# Designing a minibinder against a PF20097 family protein from Oscillospiraceae

The surface covered here is an exposed target strand, the loops beside it and the chain's two ends. It mixes greasy patches with tyrosines and acidic side chains. The target is a PF20097 family protein from Oscillospiraceae, and the sequence shown may be one domain of it. The binder is a 68-residue minibinder.

Target sequence: MFCPKCNKEMSQGILGGRGYNFFLPKGEKYPKLLSNKILEKKHATLLPPDEYGSWDCAGWPVAFWCHECKMLVADYSHLME

Starting binder sequence: GIIIVMQLVDKKDDIEKKKKEFLSNAERLIPMLKKQNGMKYKIVEFKFFDFEPDPNLYVFKVKLRRIN

Predicted complex (target, then binder):
């Protein structure tokens, strides 16, 4: 997926978390402890909570992140709204 | 289906200008999604709020709802 602002390819990953949300790039494991240093090491980005969050990590949506534009696209297409 | 679009925006920026840009960029995503997977979306709500972990940032958020 390409960023709608800068048209660069976005980083694929998941939007997950319990209490705090974060974008976690594809291939990274969920951290046991959250800190700025751990998030930076995993190339993760702290994000606001959302209304569709799940405590089950298998339910976390595919997401795309543009670091340059600080823009996230989260695909909750499994929701019936 | 639902797609959530968010952007972190610096509070020093002109918020009305950045709001218009964000909405315009979210609108551009609609034809991109149609090309990519054939699904049609429309913007159904917009919110902005403080980013709790970093007081220098706002969050812009829109919800896209599938219409086909």
């Amino acid at each position: 997926m390409f960023c709608p602002k800068c048209n660069k390819e976005m980083s694929q990953g998941i939007l997950g978390g319990r209490g705090y949300n974060f974008f976690l790039p594809k291939g990274e494991k969920y951290p046991k402890l959250l800190s700025n240093k751990i998030l930076e090491k995993k190339h993760a980005t702290l994000l606001p909570p959302d209304e569709y969050g799940s405590w089950d990590c298998a339910g976390w949506p595919v997401a795309f992140w543009c670091h340059e534009c600080k823009m996230l696209v989260a695909d909750y297409s499994h929701l019936m709204e | 289906g639902i797609i959530i679009v968010m952007q972190l925006v610096d509070k020093k920026d002109d918020i009305e200008k950045k709001k218009k840009e964000f909405l315009s960029n979210a609108e551009r995503l609609i034809p991109m999604l149609k090309k990519q997977n054939g699904m049609k979306y429309k913007i159904v709500e917009f919110k902005f709020f403080d980013f709790e972990p970093d007081p220098n940032l706002y969050v812009f958020k829109v919800k896209l709802r599938r219409i086909n």

The binder's first strand runs along target residues 70 to 77, joined to them by backbone hydrogen bonds. Its first helix lies over the target's Phe2, Pro4 and Lys5. Its second and third strands, with the loop between them, face the target's Leu46 to Tyr52, and Lys63 and Arg65 on the third strand pair with the target's Glu51 and Glu81.

The structures and the binding outcomes below are all a prediction model's presumably reasonable guesses, and nothing was measured. Each design was compared with the template, meaning the best design so far.

1. Relative to the template, I2W with K61E is predicted to bind about the same, so the template was kept. Ile2, on the first strand, lay against the target's Tyr52, Tyr76 and Glu81. Trp2 kept those neighbors and added Leu79. Lys61, on the third strand, had only grazed Glu51, and Glu61 made no lasting contact. Nearby, Lys63 lost its salt bridge with Glu51. The larger aromatic surface may have been offset by that lost charge pairing.

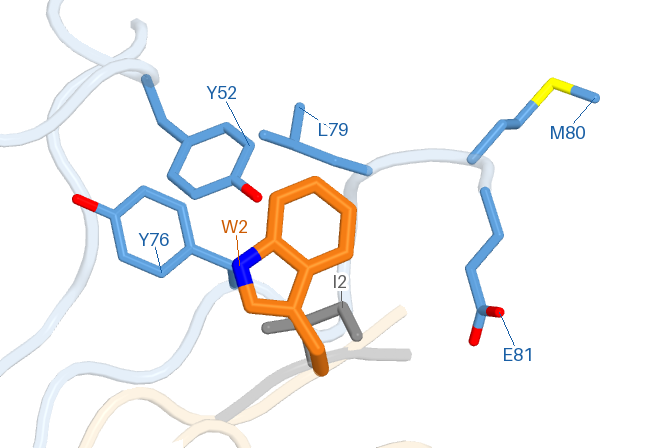
Close-up of I2W from the design that also carried K61E, with the old side chain in gray, the new one in orange and target residues Tyr52, Tyr76, Leu79, Met80 and Glu81 in blue. Dashes in these pictures mark polar contacts in a single prediction; the text counts only contacts that most of the models share.

2. Predicted binding strength for the I2W variant, now tested alone, seems level with the template's, and the substitution was not carried forward. Trp2 again touched the target's Tyr52, Tyr76, Leu79 and Glu81, but its backbone kept the hydrogen bond with Tyr76 and not the one with Ser77. Lys63 lost both its salt bridge with Glu51 and its packing against Tyr52. The added greasy contact probably paid only for what was lost around it.

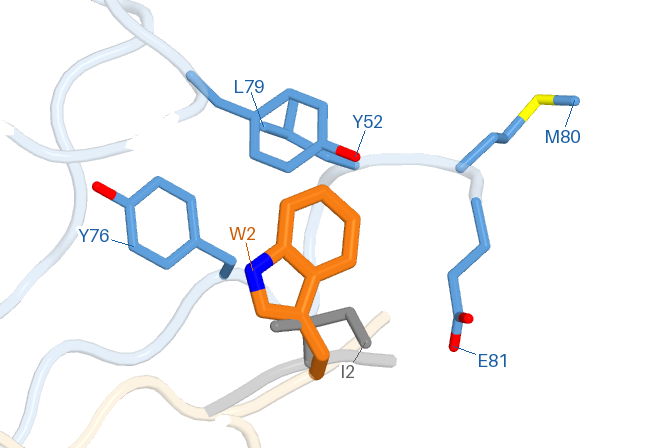
Close-up of I2W on its own, beside target residues Tyr52, Tyr76, Leu79, Met80 and Glu81.

3. The form of the binder with I2W, M6Y and K61E is predicted to grip the target less tightly, so the template stood. Trp2 touched only Tyr52 and Tyr76, without Glu81 or Leu79. Met6, further along the first strand, had sat on the target's Pro48 and Leu72, and Tyr6 did the same. Glu61 again found no steady partner, and Arg65 lost its salt bridge with Glu81. That missing charge pair is one plausible cause, but this design alone cannot say which substitution brought it about.

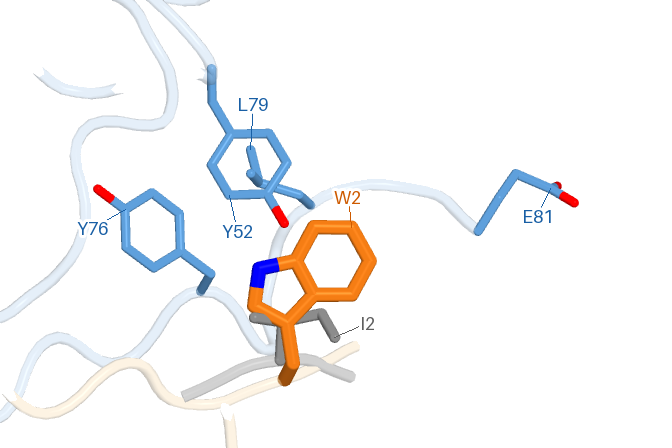
Close-up of I2W from the design that also carried M6Y and K61E, beside target residues Tyr52, Tyr76, Leu79 and Glu81.

4. Relative to the template, N37R is predicted to bind about the same, and Asn37 stayed. This residue, at the far end of the first helix, had no steady contact with the target. Arg37 formed a salt bridge with Asp75 and a hydrogen bond to Ser77, as its positive charge would allow. Meanwhile Ile3 lost its contact with Asp75, Met6 lost Leu72, and Leu29 moved from Val73 to Pro4. The new charge pair was probably balanced by those losses.

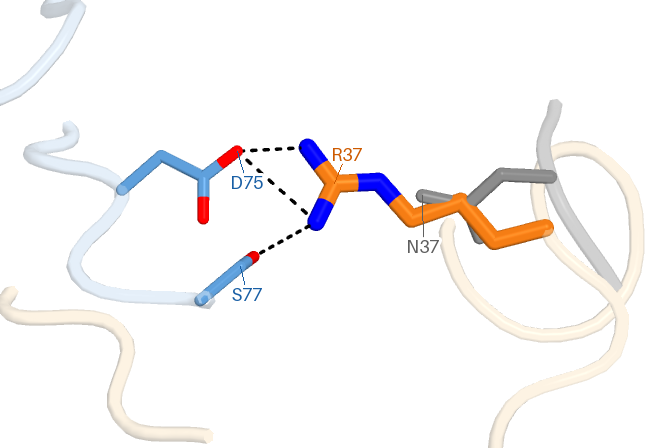
Close-up of N37R beside target residues Asp75 and Ser77.

5. Predicted binding strength for the variant with I2W and N25Y seems level with the template's, and neither substitution was kept. Trp2 added Leu79 to its earlier neighbors. Asn25, on the first helix, had rested on the target's Pro4 and Lys5, and the larger Tyr25 also reached Met71. However, Val5 lost its own contact with Met71, and Met32 lost Pro4. On the charged side, Lys47 gained a salt bridge with Glu51 as Lys63 gave one up. The contacts look more exchanged than added.

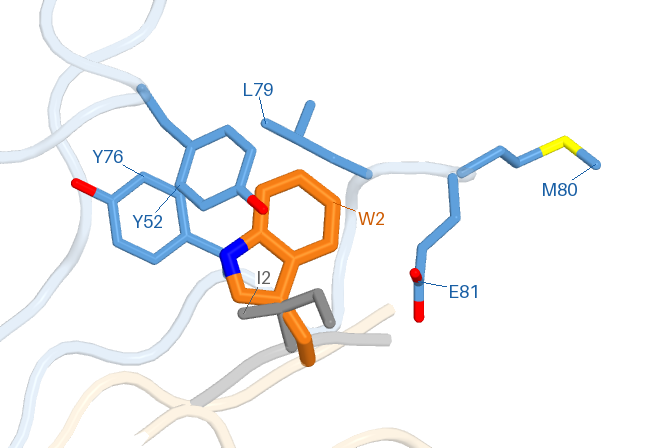
Close-up of I2W from the design that also carried N25Y, beside target residues Tyr52, Tyr76, Leu79, Met80 and Glu81.

6. The form with I2W, M6Y and N37R is predicted to grip the target about as tightly as the template, which therefore did not change. Trp2 touched Leu79 as well as its usual partners. Tyr6 held on to Pro48 and Leu72 and added a hydrogen bond to the target's Asp50. Arg37 bridged to Asp75 and bonded to Ser77. Against this, Ile3 lost Asp75, Met32 lost Pro4 and Lys63 lost its salt bridge with Glu51, which may explain the even result.

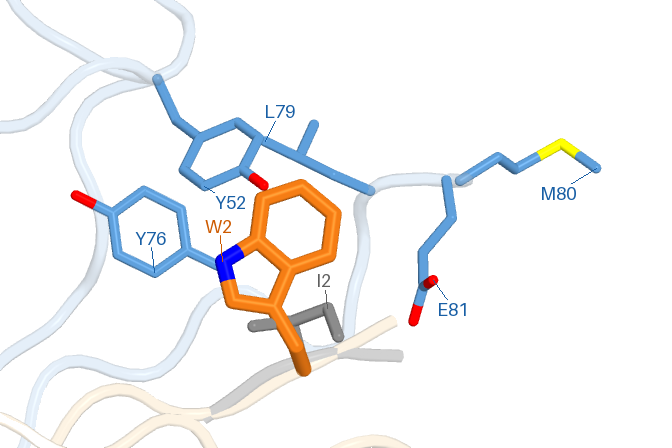
Close-up of I2W from the design that also carried M6Y and N37R, beside target residues Tyr52, Tyr76, Leu79, Met80 and Glu81.

7. Relative to the template, R28K with V59R is predicted to bind worse, and both were dropped. Arg28, on the first helix, had made a hydrogen bond to the backbone of the target's Pro4 while lying against it. Lys28 kept only the packing. Val59, on the third strand, sat on Pro48, and Arg59 stayed there and bonded to the backbone of Pro49. Lys61 gained a salt bridge with Glu51, but Met6 and Phe49 both came away from Pro48. That loss of greasy contact may have outweighed the new polar ones, though the pair was not split.

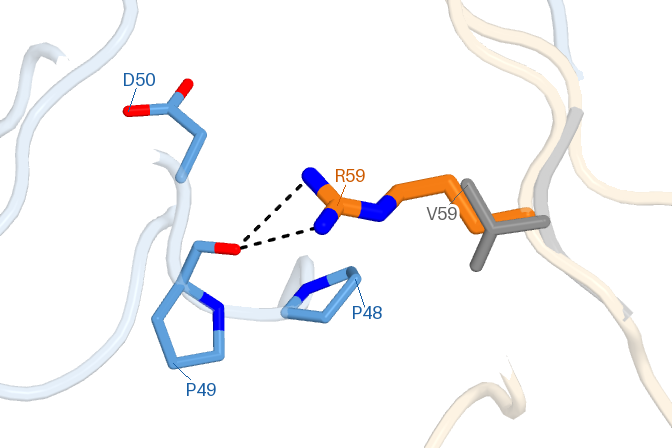
Close-up of V59R from the design that also carried R28K, beside target residues Pro48, Pro49 and Asp50.

8. Predicted binding strength for the Q36E variant seems level with the template's, and Gln36 was retained. This helix residue only brushed the target's Met1, and Glu36 did no more. Elsewhere, Arg28 lost its packing against Pro4. With so little contact at position 36, a new negative charge probably had little to act on.

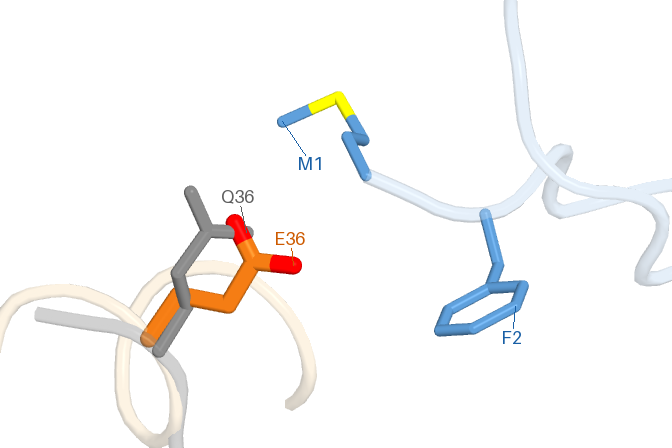
Close-up of Q36E beside target residues Met1 and Phe2.

9. The M6Q form of the binder is predicted to grip the target about as tightly as the template, and Met6 remained. Gln6 lay against the same two target residues, Pro48 and Leu72, and its backbone kept the hydrogen bond with Leu72. Glutamine is polar but close to methionine in size, which may be why the contacts did not change.

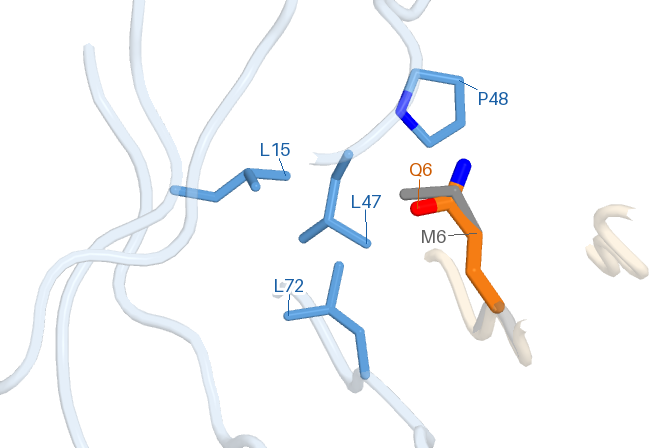
Close-up of M6Q beside target residues Leu15, Leu47, Pro48 and Leu72.

10. Relative to the template, I4Q with Y41F is predicted to bind worse, so neither went forward. Ile4, in the middle of the first strand, lay against the target's Tyr52 and Tyr76, and Gln4 touched both while keeping the backbone bond with Ala74. Residue 41, on the second strand, only grazed Ser77 in either form. The contacts hardly differ, so they do not explain the drop. A polar side chain may simply suit those two rings less well than a greasy one.

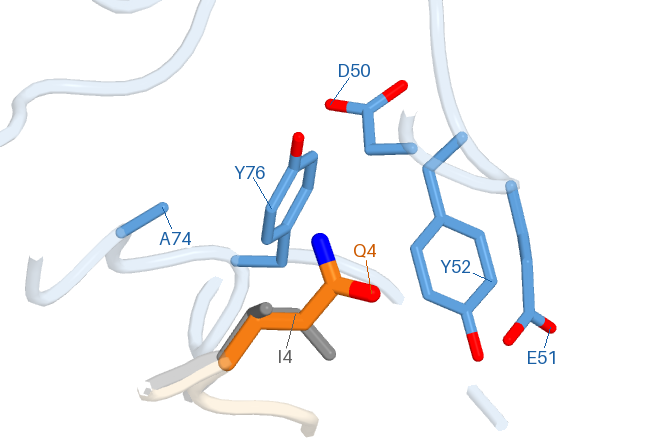
Close-up of I4Q from the design that also carried Y41F, beside target residues Asp50, Glu51, Tyr52, Ala74 and Tyr76.

11. Predicted binding strength for the variant with I2W and F51D seems higher than the template's, and this design became the new template. Trp2 again added Leu79. Phe51, in the loop after the second strand, had covered the target's Leu46, Leu47 and Pro48, while Asp51 touched nothing steadily. Met6 and Pro53 both gained contact with Leu47, perhaps because the bulky ring was gone. Lys47 picked up a salt bridge with Glu51 as Lys63 lost one. I2W alone had looked neutral, so F51D or the combination may matter, but F51D was not tested by itself.

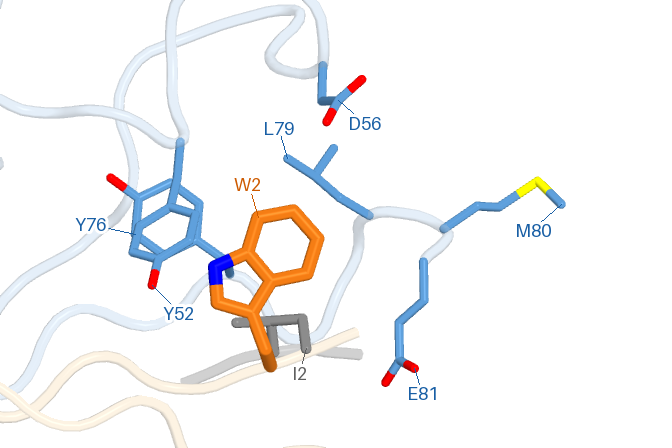
Close-up of I2W from the design that also carried F51D, beside target residues Tyr52, Asp56, Tyr76, Leu79, Met80 and Glu81.

12. The form with M32I and Q36M is predicted to grip the target about as tightly as the new template, which was left alone. Met32, on the first helix, had lain against the target's Phe2 and Pro4, whereas Ile32 only skimmed Phe2. Met36 settled on Met1, which Gln36 had merely brushed. One greasy contact probably made up for the other.

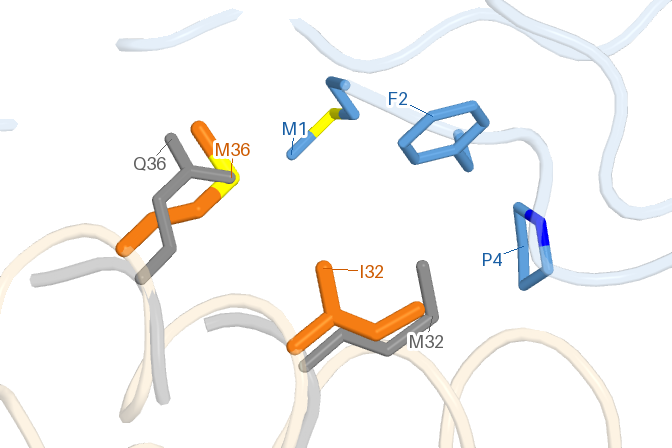
Close-up of M32I and Q36M beside target residues Met1, Phe2 and Pro4.

13. Relative to the template, I3D is predicted to bind far worse, and Ile3 was kept. Ile3, near the start of the first strand, lay against the target's Asp75. With Asp3 the model no longer placed the binder with any confidence, so there are no new contacts to compare. Putting a negative charge beside Asp75 would be expected to cause repulsion, which is a likely reason.

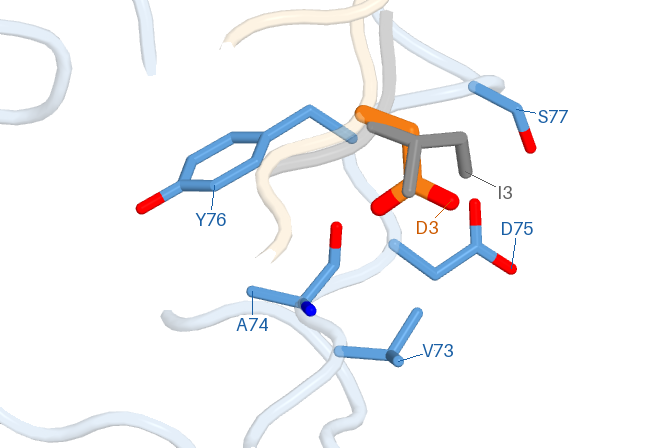
Close-up of I3D, with the variant laid onto the earlier design's pose, beside target residues Val73, Ala74, Asp75, Tyr76 and Ser77.

14. Predicted binding strength for the M6Y variant seems higher than the template's, and Tyr6 was carried forward. In this template Met6 touched the target's Leu47, Pro48 and Leu72. Tyr6 kept the two leucines, gave up Pro48, and formed hydrogen bonds to Asn21 and Asp50. Nearby, Gln7 gained a bond to the backbone of Lys70 but lost its packing on Met71. Tyrosine offers both a greasy ring and a polar hydroxyl, which probably suits this mixed patch.

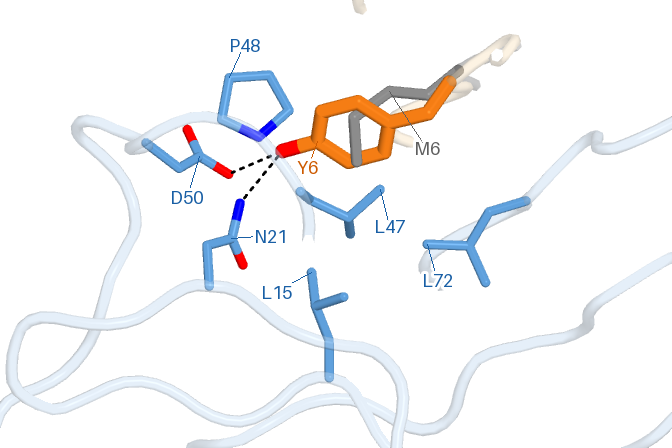
Close-up of M6Y beside target residues Leu15, Asn21, Leu47, Pro48, Asp50 and Leu72.

15. The form with E45Q, F49M and E52N is predicted to grip the target more tightly, and all three joined the template. Glu45, on the second strand, had sat near the target's Glu51, an unfavorable match of like charges that Gln45 removed. Met49 kept Phe49's contact with Pro48 and added Asp50. In the loop, Glu52 had touched Pro49, while Asn52 lay on Leu47 and Pro48. Lys61 now reached Asp50, though Lys47 lost its salt bridge with Glu51. Less negative charge near this acidic stretch may have helped, but the three were not tested separately.

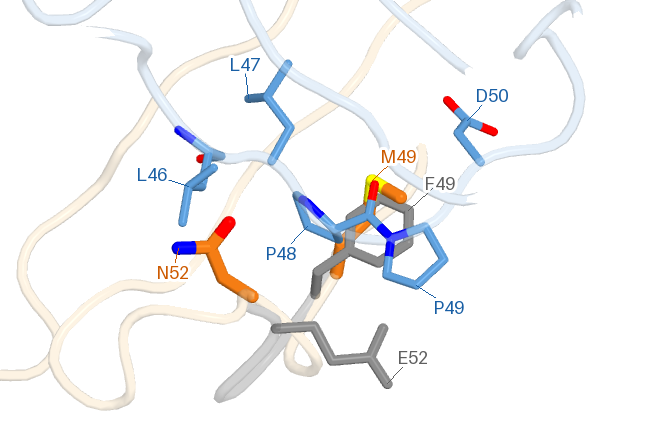
Close-up of F49M and E52N from the design that also carried E45Q, beside target residues Leu46, Leu47, Pro48, Pro49 and Asp50.

16. Relative to the template, Y6H with L33V and P53A is predicted to bind worse, and none was adopted. His6 touched Leu47 but lost its packing on Leu72 and the hydrogen bonds to Asn21 and Asp50. Ala53, in the loop, kept Leu46 but not Leu47, and residue 33 barely met Met1 in either form. Ile3, Val5 and Leu8 each lost a target contact too. The missing bonds at position 6 are a plausible cause, but the three substitutions were not separated.

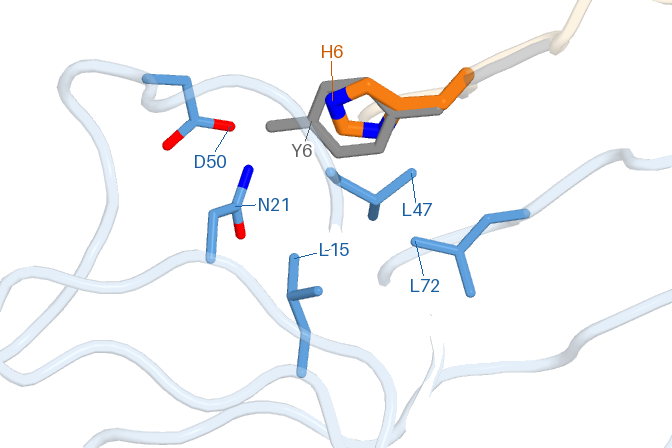
Close-up of Y6H from the design that also carried L33V and P53A, beside target residues Leu15, Asn21, Leu47, Asp50 and Leu72.

The best design overall was the one from the fifteenth trial, carrying I2W, M6Y, E45Q, F49M, F51D and E52N. It is predicted to bind far better than the starting design.

Final binder sequence: GWIIVYQLVDKKDDIEKKKKEFLSNAERLIPMLKKQNGMKYKIVQFKFMDDNPDPNLYVFKVKLRRIN

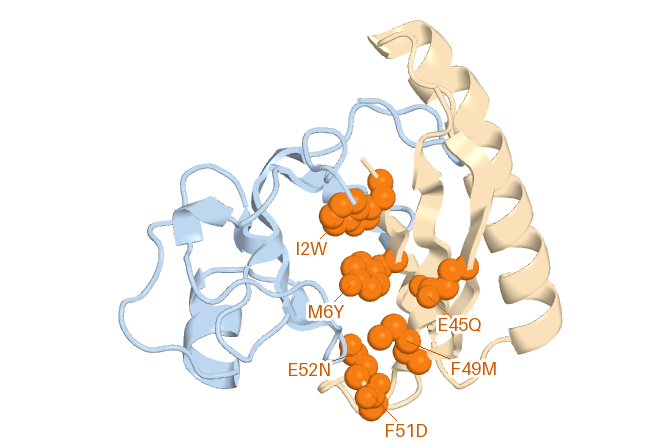
The whole final complex, with the target in pale blue, the binder in pale orange and the side chains that differ from the start as orange spheres.

What does this target want from a binder? The predictions favor a first strand that pairs with target residues 70 to 77 and carries mostly greasy side chains. Position 3 should stay greasy, and an acid beside Asp75 should be avoided. Position 4 probably wants the same against Tyr52 and Tyr76, though its one test included a second substitution. Tryptophan at position 2 reaches Leu79 but looked neutral alone.

Position 6 favors tyrosine, which can meet Leu47 and Leu72 while bonding to Asn21 and Asp50. Its predicted benefit appeared clearly only in the later template. Glutamine did no harm in the first one, and histidine belonged to a weaker combination.

Around Asp50 and Glu51, the predictions favor fewer acids at positions 45 and 52 and methionine at 49, credited only as a group. Aspartate at 51 is no contradiction, since it made no steady contact. In the final model, Lys61, Lys63 and Arg65 pair with Asp50, Glu51 and Glu81, so basic side chains fit there, although K61E showed no clear cost of its own.

On the helix, Arg28 holds the backbone of Pro4 and is a sensible residue to keep, though its one replacement was tested alongside another. Positions 36 and 37 seem tolerant, and new contacts there brought no predicted gain.